Fitting a nanobody to YgiN

How can a binder cover a greasy, methionine-rich surface while also satisfying the charged side chains and backbone groups beside it? That is the problem at this helix-and-strand site on YgiN, a quinol monooxygenase from Negativicutes.

Target sequence: MNGIALEQKDKGVGKVVYMHRYEVIPEKLAKYQKLATQEARRAVNEDDGVLGMFVTAEHDAPNVIHTMEIYRDREAFEKYQASEACQTYMMEVMPMFSMTHMVENMPGNIVLSDKGIHKRLVTKD

Starting nanobody: DVQLVESGGGVVQPGGSLRLSCVASGYTFSDDDVGWYRQAPGKEREKVAHILGKWFKYYADSAKGRFTISRDESKNTVYLQMNSLRPEDTAAYYCRAYDSRRRADYWGQGTLVTVSS

Predicted structure:
């Protein structure tokens, strides 16, 4: 796996994933979740190159948020980050992040497999 | 060996401007969370502004409309442009960066800003 993924990245082709960790002020968590759900749904449905967005909370500390964002490539990631929709969304939610903890932003990783997601798309809740 | 070095502080009169710089060595800001904090005498340290990657900026209410955070990737530098300065802005200003790859929190040594008539 590692060698194959690195060779694809060296050619500058392939899906990339960005992972983030941040803490939401507990009193703002419900509002954050509504906004995050709305923007994640919009971006995947409307923005070309945004292939997936997962917003998750730690089981024992639900204000600690981990996200996984999947893009067609790095250029798609940068285009989304610079978009008016993303800028507006972030302007609303950044005040909800804990002031004492910094955001962790992992570098983009090359996607090695996404087959499991495909099988789960027909489930509704 | 990571260092964040602030510069650009000084003494100015009310209404004046200063531009603070934070230069990183041994570490590249990249998409990390980078912020400016300040601590006035007798007060607790407070967040002034943050830049997340090169796309998102946050300002404390005390800074909105007067201060601008920005970055220059080619110089590995983050700036705080401070306009319309007030005596209440007098403080030591600190740069802070979170290195996501090493999971390490870096602080600069600070630069002093004094606003007085």
């Amino acid at each position: 796996m590692n060698g194959i993924a690195l060779e694809q990245k060296d050619k500058g082709v392939g899906k990339v994933v960005y992972m983030h960790r941040y803490e939401v002020i507990p009193e703002k968590l419900a509002k954050y979740q509504k906004l995050a759900t709305q923007e994640a749904r919009r971006a995947v449905n409307e923005d070309d190159g945004v292939l997936g967005m997962f917003v998750t909370a730690e089981h024992d500390a639900p204000n600690v948020i981990h996200t996984m964002e999947i893009y067609r490539d790095r250029e798609a990631f940068e285009k989304y980050q610079a978009s008016e929709a993303c800028q507006t969304y972030m302007m609303e939610v950044m005040p909800m992040f804990s002031m004492t903890h910094m955001v962790e932003n992992m570098p983009g990783n090359i996607v090695l497999s996404d087959k499991g997601i495909h099988k789960r798309l027909v489930t509704k809740d | 060996d990571v260092q964040l070095v602030e510069s650009g502080g000084g003494v100015v009169q009310p209404g004046g401007s200063l531009r603070l710089s934070c230069v990183a060595s041994g570490y590249t800001f990249s998409d990390d969370d980078v912020g400016w904090y300040r601590q006035a005498p007798g007060k607790e340290r407070e967040k002034v502004a943050h830049i997340l990657g090169k796309w998102f900026k946050y300002y404390a209410d005390s800074a909105k409309g007067r201060f601008t955070i920005s970055r220059d990737e080619s110089k590995n530098t983050v700036y705080l442009q401070m306009n319309s300065l007030r005596p209440e802005d007098t403080a030591a200003y600190y740069c802070r960066a979170y290195d996501s790859r090493r999971r390490a929190d870096y602080w600069g040594q600070g630069t002093l800003v004094t606003v007085s008539s």

Numbering runs sequentially along each chain, without an antibody scheme. Each step alters the template, meaning the best design so far. Every structure here, and every gain, loss or tie, is a computational estimate rather than a measurement.

1. Would D32N/F56W likely compromise the binder's hold? Yes, severely, the prediction says. CDR1's Asp32 only grazes target Asn105, while CDR2's Phe56 rests against target Gln81, Cys86, Gln87, Met90 and Met94. The variant has no reliable placement. Tryptophan may be too bulky, but neither substitution is tested alone.

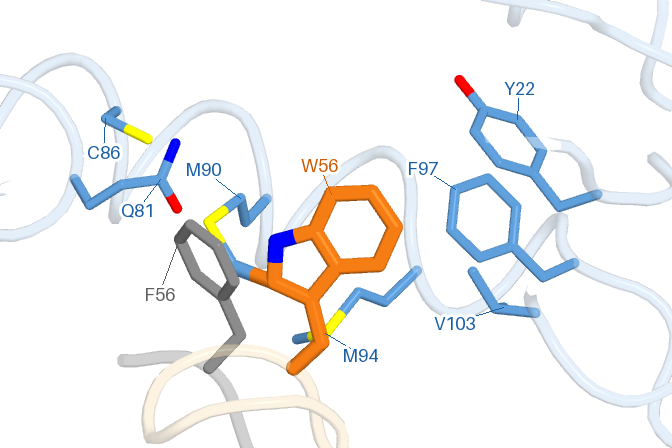
F56W near target Gln81, Cys86, Met90 and Met94, with the old side chain gray, the new one orange and target residues blue. Throughout, dashed lines are the polar contacts of just the one model drawn; the text goes by what most predictions agree on, which may be fewer bonds.

2. Where does D33E stand relative to the template? Far behind in predicted binding. CDR1's Asp33 lies against target Met102 and Val103 and hydrogen-bonds to the Val103 backbone. Glutamate keeps the charge and adds a carbon, yet in this setting yields no dependable pose to explain the loss.

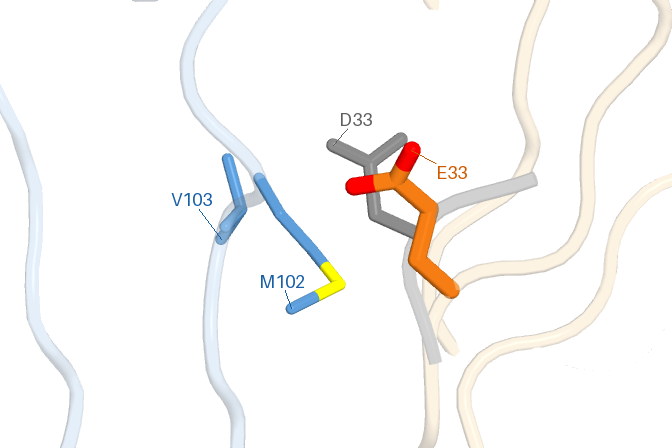
D33E beside target Met102 and Val103.

3. What is the expected effect of S100T? Essentially none. In CDR3, threonine preserves serine's hydrogen bond to the target's Asn105 backbone and, bearing an extra methyl, adds contact with Asn105 and Met106. Binder Phe56 meanwhile loses target Met94. The template keeps serine.

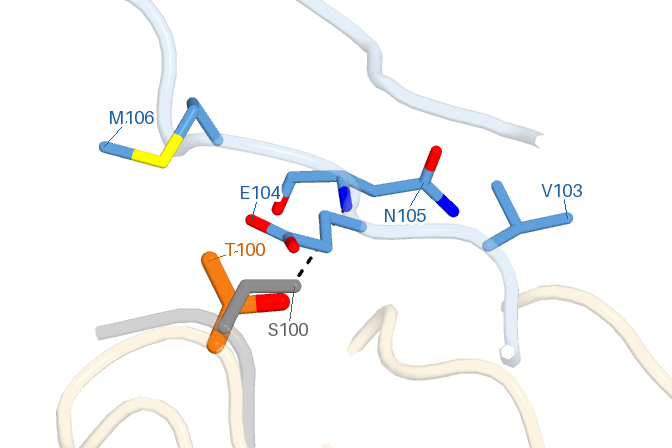
S100T beside target Asn105 and Met106.

4. Does S100R bind more tightly or more loosely than the template? Much more loosely, by prediction. No trustworthy pose emerges, so the fate of serine's bond to target Asn105 is unclear. Since threonine is tolerated, this spot may suit a small hydroxyl better than a long, charged chain.

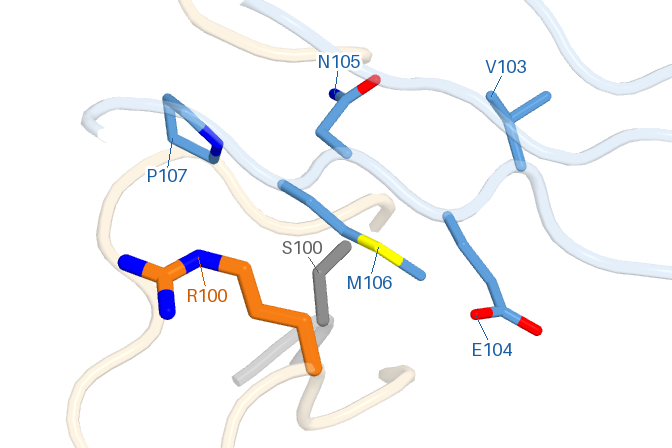
S100R near target Glu104, Asn105 and Met106.

5. Is L52F likely to weaken the hold? Yes, the modelled hold loosens. CDR2's Leu52 touches target Met94 and Val103, whereas phenylalanine trades Met94 for Asn105. Binder Trp55 also loses target Phe77 and its backbone hydrogen bond to Gln87, suggesting that the larger ring displaces the loop.

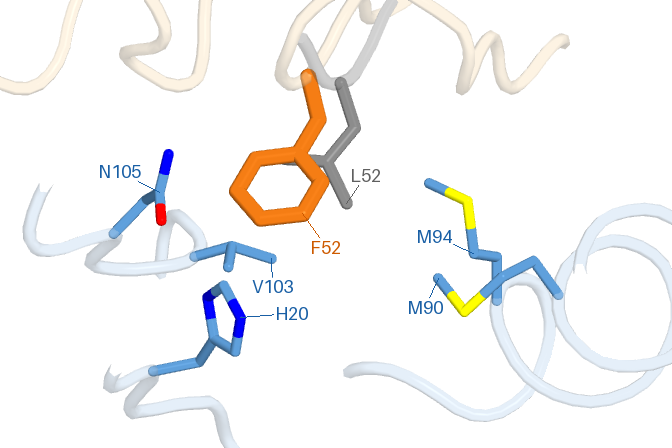
L52F among target Met94, Val103 and Asn105.

6. How does D105R compare with the template? It is predicted to come out ahead. CDR3's Asp105 merely brushes target Met102, but arginine forms a salt bridge with target Glu104, so reversing the charge plausibly helps.

   Elsewhere, binder Asp31 gains a salt bridge with target Arg74. Target Asn105 exchanges its hydrogen bonds with binder Asp31 and Ser100 for one with Asp32, and gains contact with Tyr98. D105R joins the template.

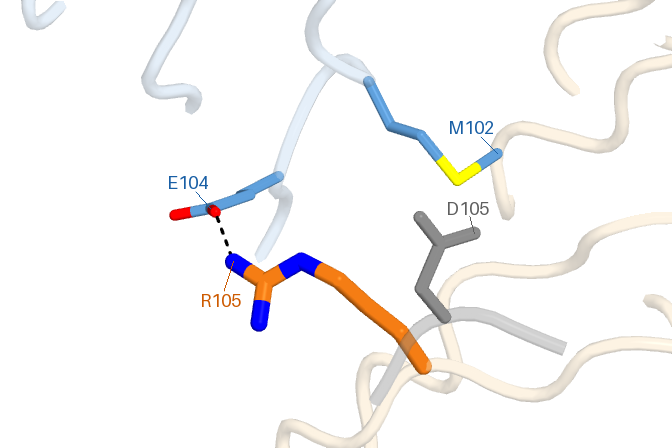
D105R beside target Met102 and Glu104.

7. What should R101Y do to binding? No real change is expected. CDR3's Arg101 scarcely reaches target Pro107, and tyrosine settles against it. Aromatic rings often pair well with proline, but this contact apparently adds little, and arginine stays.

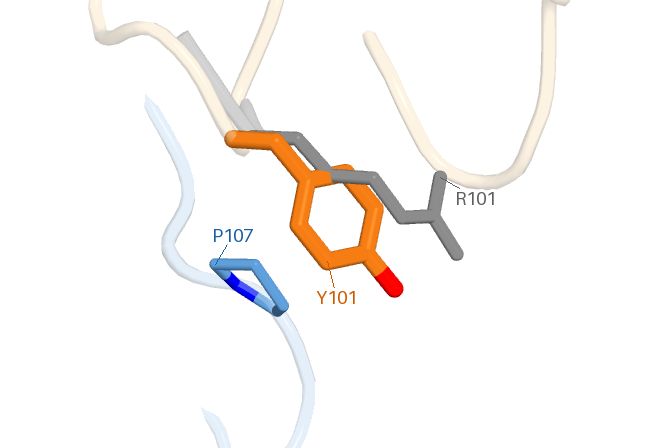
R101Y beside target Pro107.

8. Is D31S a tighter or a looser binder? Far looser, as computed. CDR1's Asp31 pairs with target Arg74, while neutral serine only skims target Asn105. Binder Trp55 also loses its backbone bond to target Gln87. The missing salt bridge is the likeliest cause.

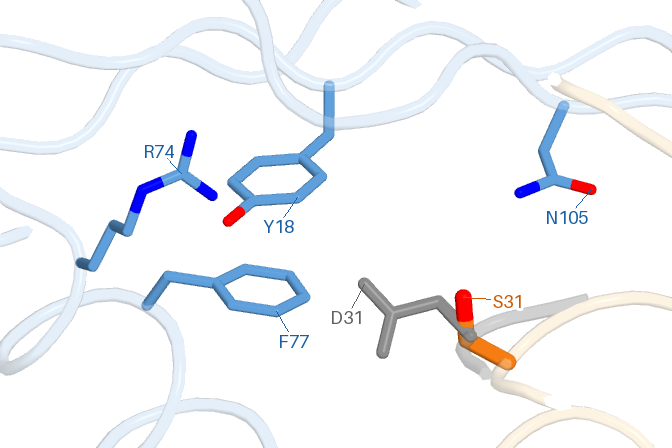
D31S near target Arg74 and Asn105.

9. Would Y58L compromise the hold? Probably, and badly. CDR2's Tyr58 spans target Met94, Pro95 and Met99, but leucine reaches only the first two. Binder Trp55 also loses target Phe77, Glu78 and its bond to Gln87. The broad ring may both cover the nonpolar patch and steady the loop.

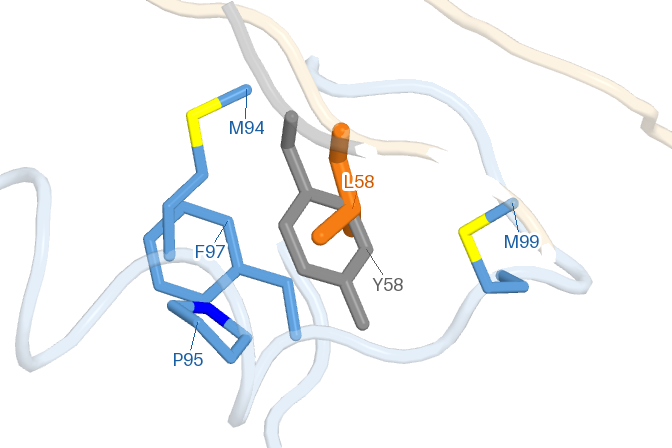
Y58L beside target Met94, Pro95 and Met99.

10. Where does D33S rank against the template? Far below it in predicted binding. Serine keeps the hydrogen bond to target Val103 and adds a backbone bond to Asn105, but gives up aspartate's packing against Met102 and Val103. Binder His50 shifts from target Met94 to Val103, and Trp55 leaves Phe77 and Glu78. The new bond seemingly cannot offset the lost packing or charge.

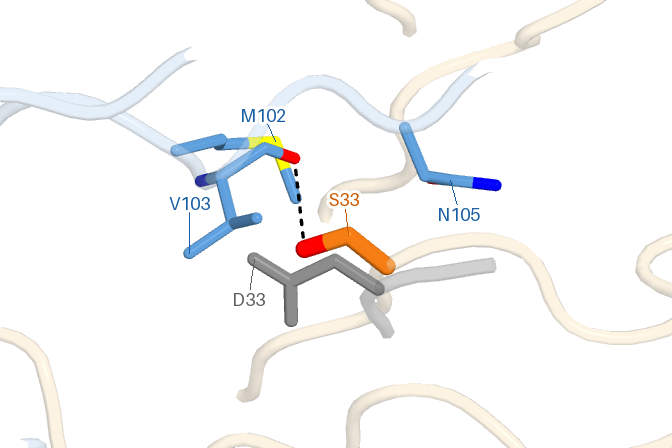
D33S beside target Met102, Val103 and Asn105.

11. What effect is expected from Y98R? A steep drop in binding. CDR3's Tyr98 lies across target Met102, Glu104 and Asn105. Arginine could in principle pair with Glu104, but the variant finds no convincing pose. The flat ring may matter more here than a complementary charge.

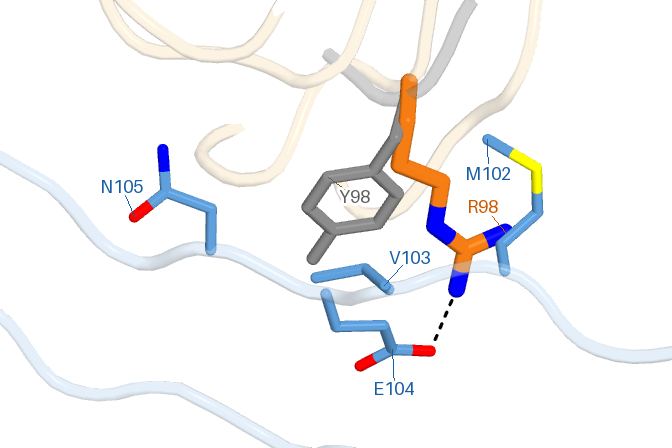
Y98R near target Met102, Glu104 and Asn105.

12. Does D33M/Y98L tighten or loosen binding? The forecast is much looser. Binder Asp33 and Tyr98 both touch target Met102, and their nonpolar replacements leave no credible complex. A carboxylate and an aromatic ring disappear together, so the blame cannot be divided.

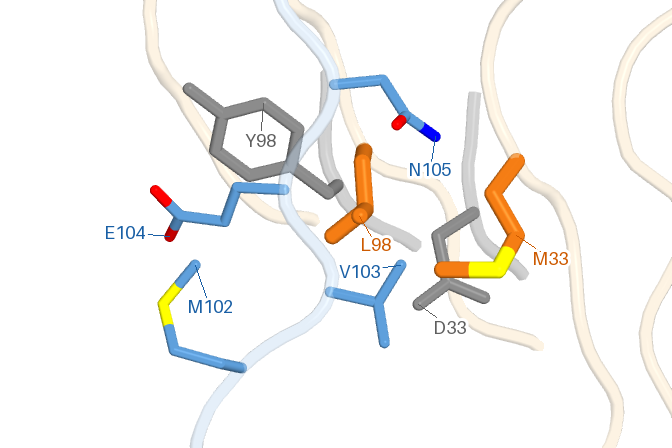
D33M/Y98L near target Met102, Val103, Glu104 and Asn105.

13. Is D31S/R101T likely to hurt the hold? Yes, a large loss is predicted. Binder Ser31 again lacks the salt bridge to target Arg74, Thr101 makes no lasting contact, and Ser100 loses target Pro107. D31S alone already causes a large drop, so this says little about threonine.

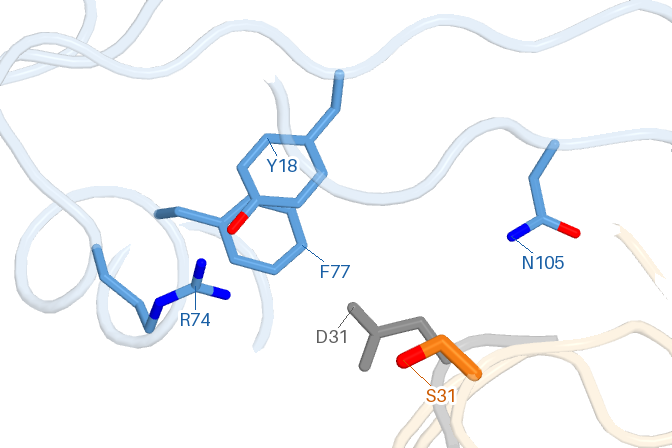
D31S, from the D31S/R101T variant, near target Arg74 and Asn105.

14. Where does D33E/K54R stand relative to the template? Ahead, by prediction. Binder Glu33 retains target Met102 and the Val103 backbone bond, though not the Val103 packing. In CDR2, Lys54 hardly meets target Glu78, whereas arginine forms a salt bridge with it, despite nearing the like-charged Arg74. Binder Asp31 regains its backbone bond to target Asn105, while Lys47, Tyr98 and Ser100 lose target Met99, Asn105 and Pro107, respectively.

    D33E fares poorly in step 2, so its effect apparently depends on its company, now both K54R and D105R. Neither new substitution can claim the gain alone, and both enter the template.

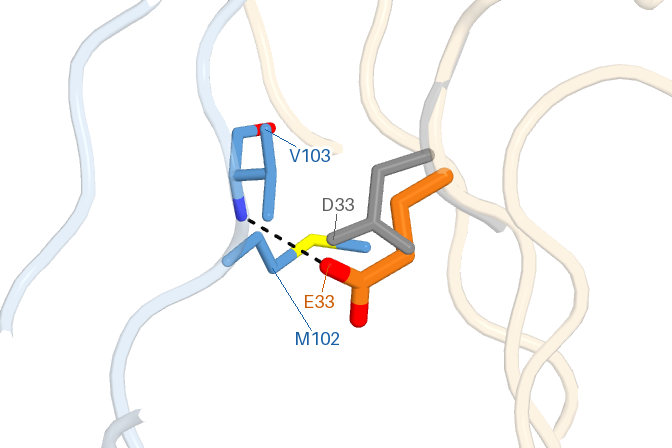
D33E, from the D33E/K54R variant, beside target Met102 and Val103.

15. What is F56H expected to do? Enhance binding. Histidine keeps phenylalanine's contacts with target Gln81, Cys86, Met90 and Met94, drops Gln87, and adds a hydrogen bond to Gln81. A compact, polar ring plausibly suits this boundary between methionines and glutamines. F56H is carried forward.

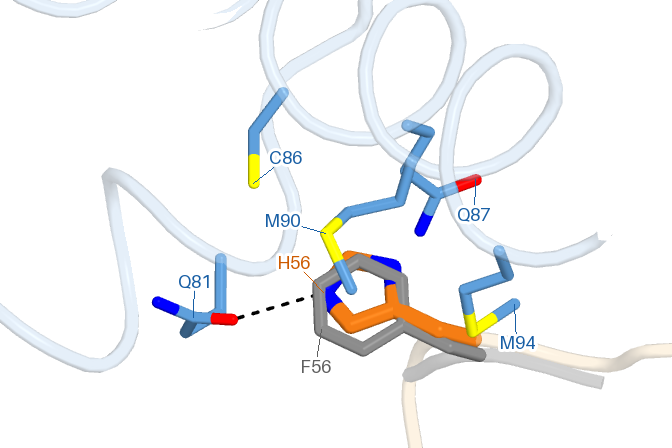
F56H among target Gln81, Cys86, Gln87, Met90 and Met94.

The best design overall carries D33E/K54R/F56H/D105R. It is predicted to bind far better than the starting nanobody, with a confidently modelled interface.

Final sequence: DVQLVESGGGVVQPGGSLRLSCVASGYTFSDDEVGWYRQAPGKEREKVAHILGRWHKYYADSAKGRFTISRDESKNTVYLQMNSLRPEDTAAYYCRAYDSRRRARYWGQGTLVTVSS

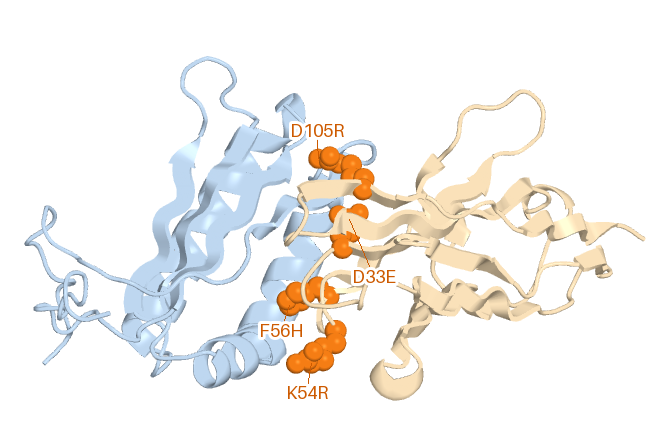
The final complex, with the target pale blue, the binder pale orange and side chains that differ from the start as orange spheres.

What, then, does this target want? Along its helices, the predictions favor rings in CDR2: Trp55 against target Phe77 through Ala82, His56 bonding to Gln81, and Tyr58 covering Met94, Pro95 and the loop residue Met99. Along the target's strand, they favor binder Tyr98 over Met102 and Glu104, leucine at 52 against Val103, a small hydroxyl at 100, and an acid at 33 bonding to the Val103 backbone. Glutamate works there only alongside other substitutions.

They also favor matched charges, with binder Asp31 facing target Arg74 and binder Arg105 facing target Glu104. Arg54's role is less certain, since its salt bridge is not among the final contacts. On the binder, the predictions argue against serine at 31 or 33, phenylalanine at 52, leucine at 58, and arginine at 98 or 100.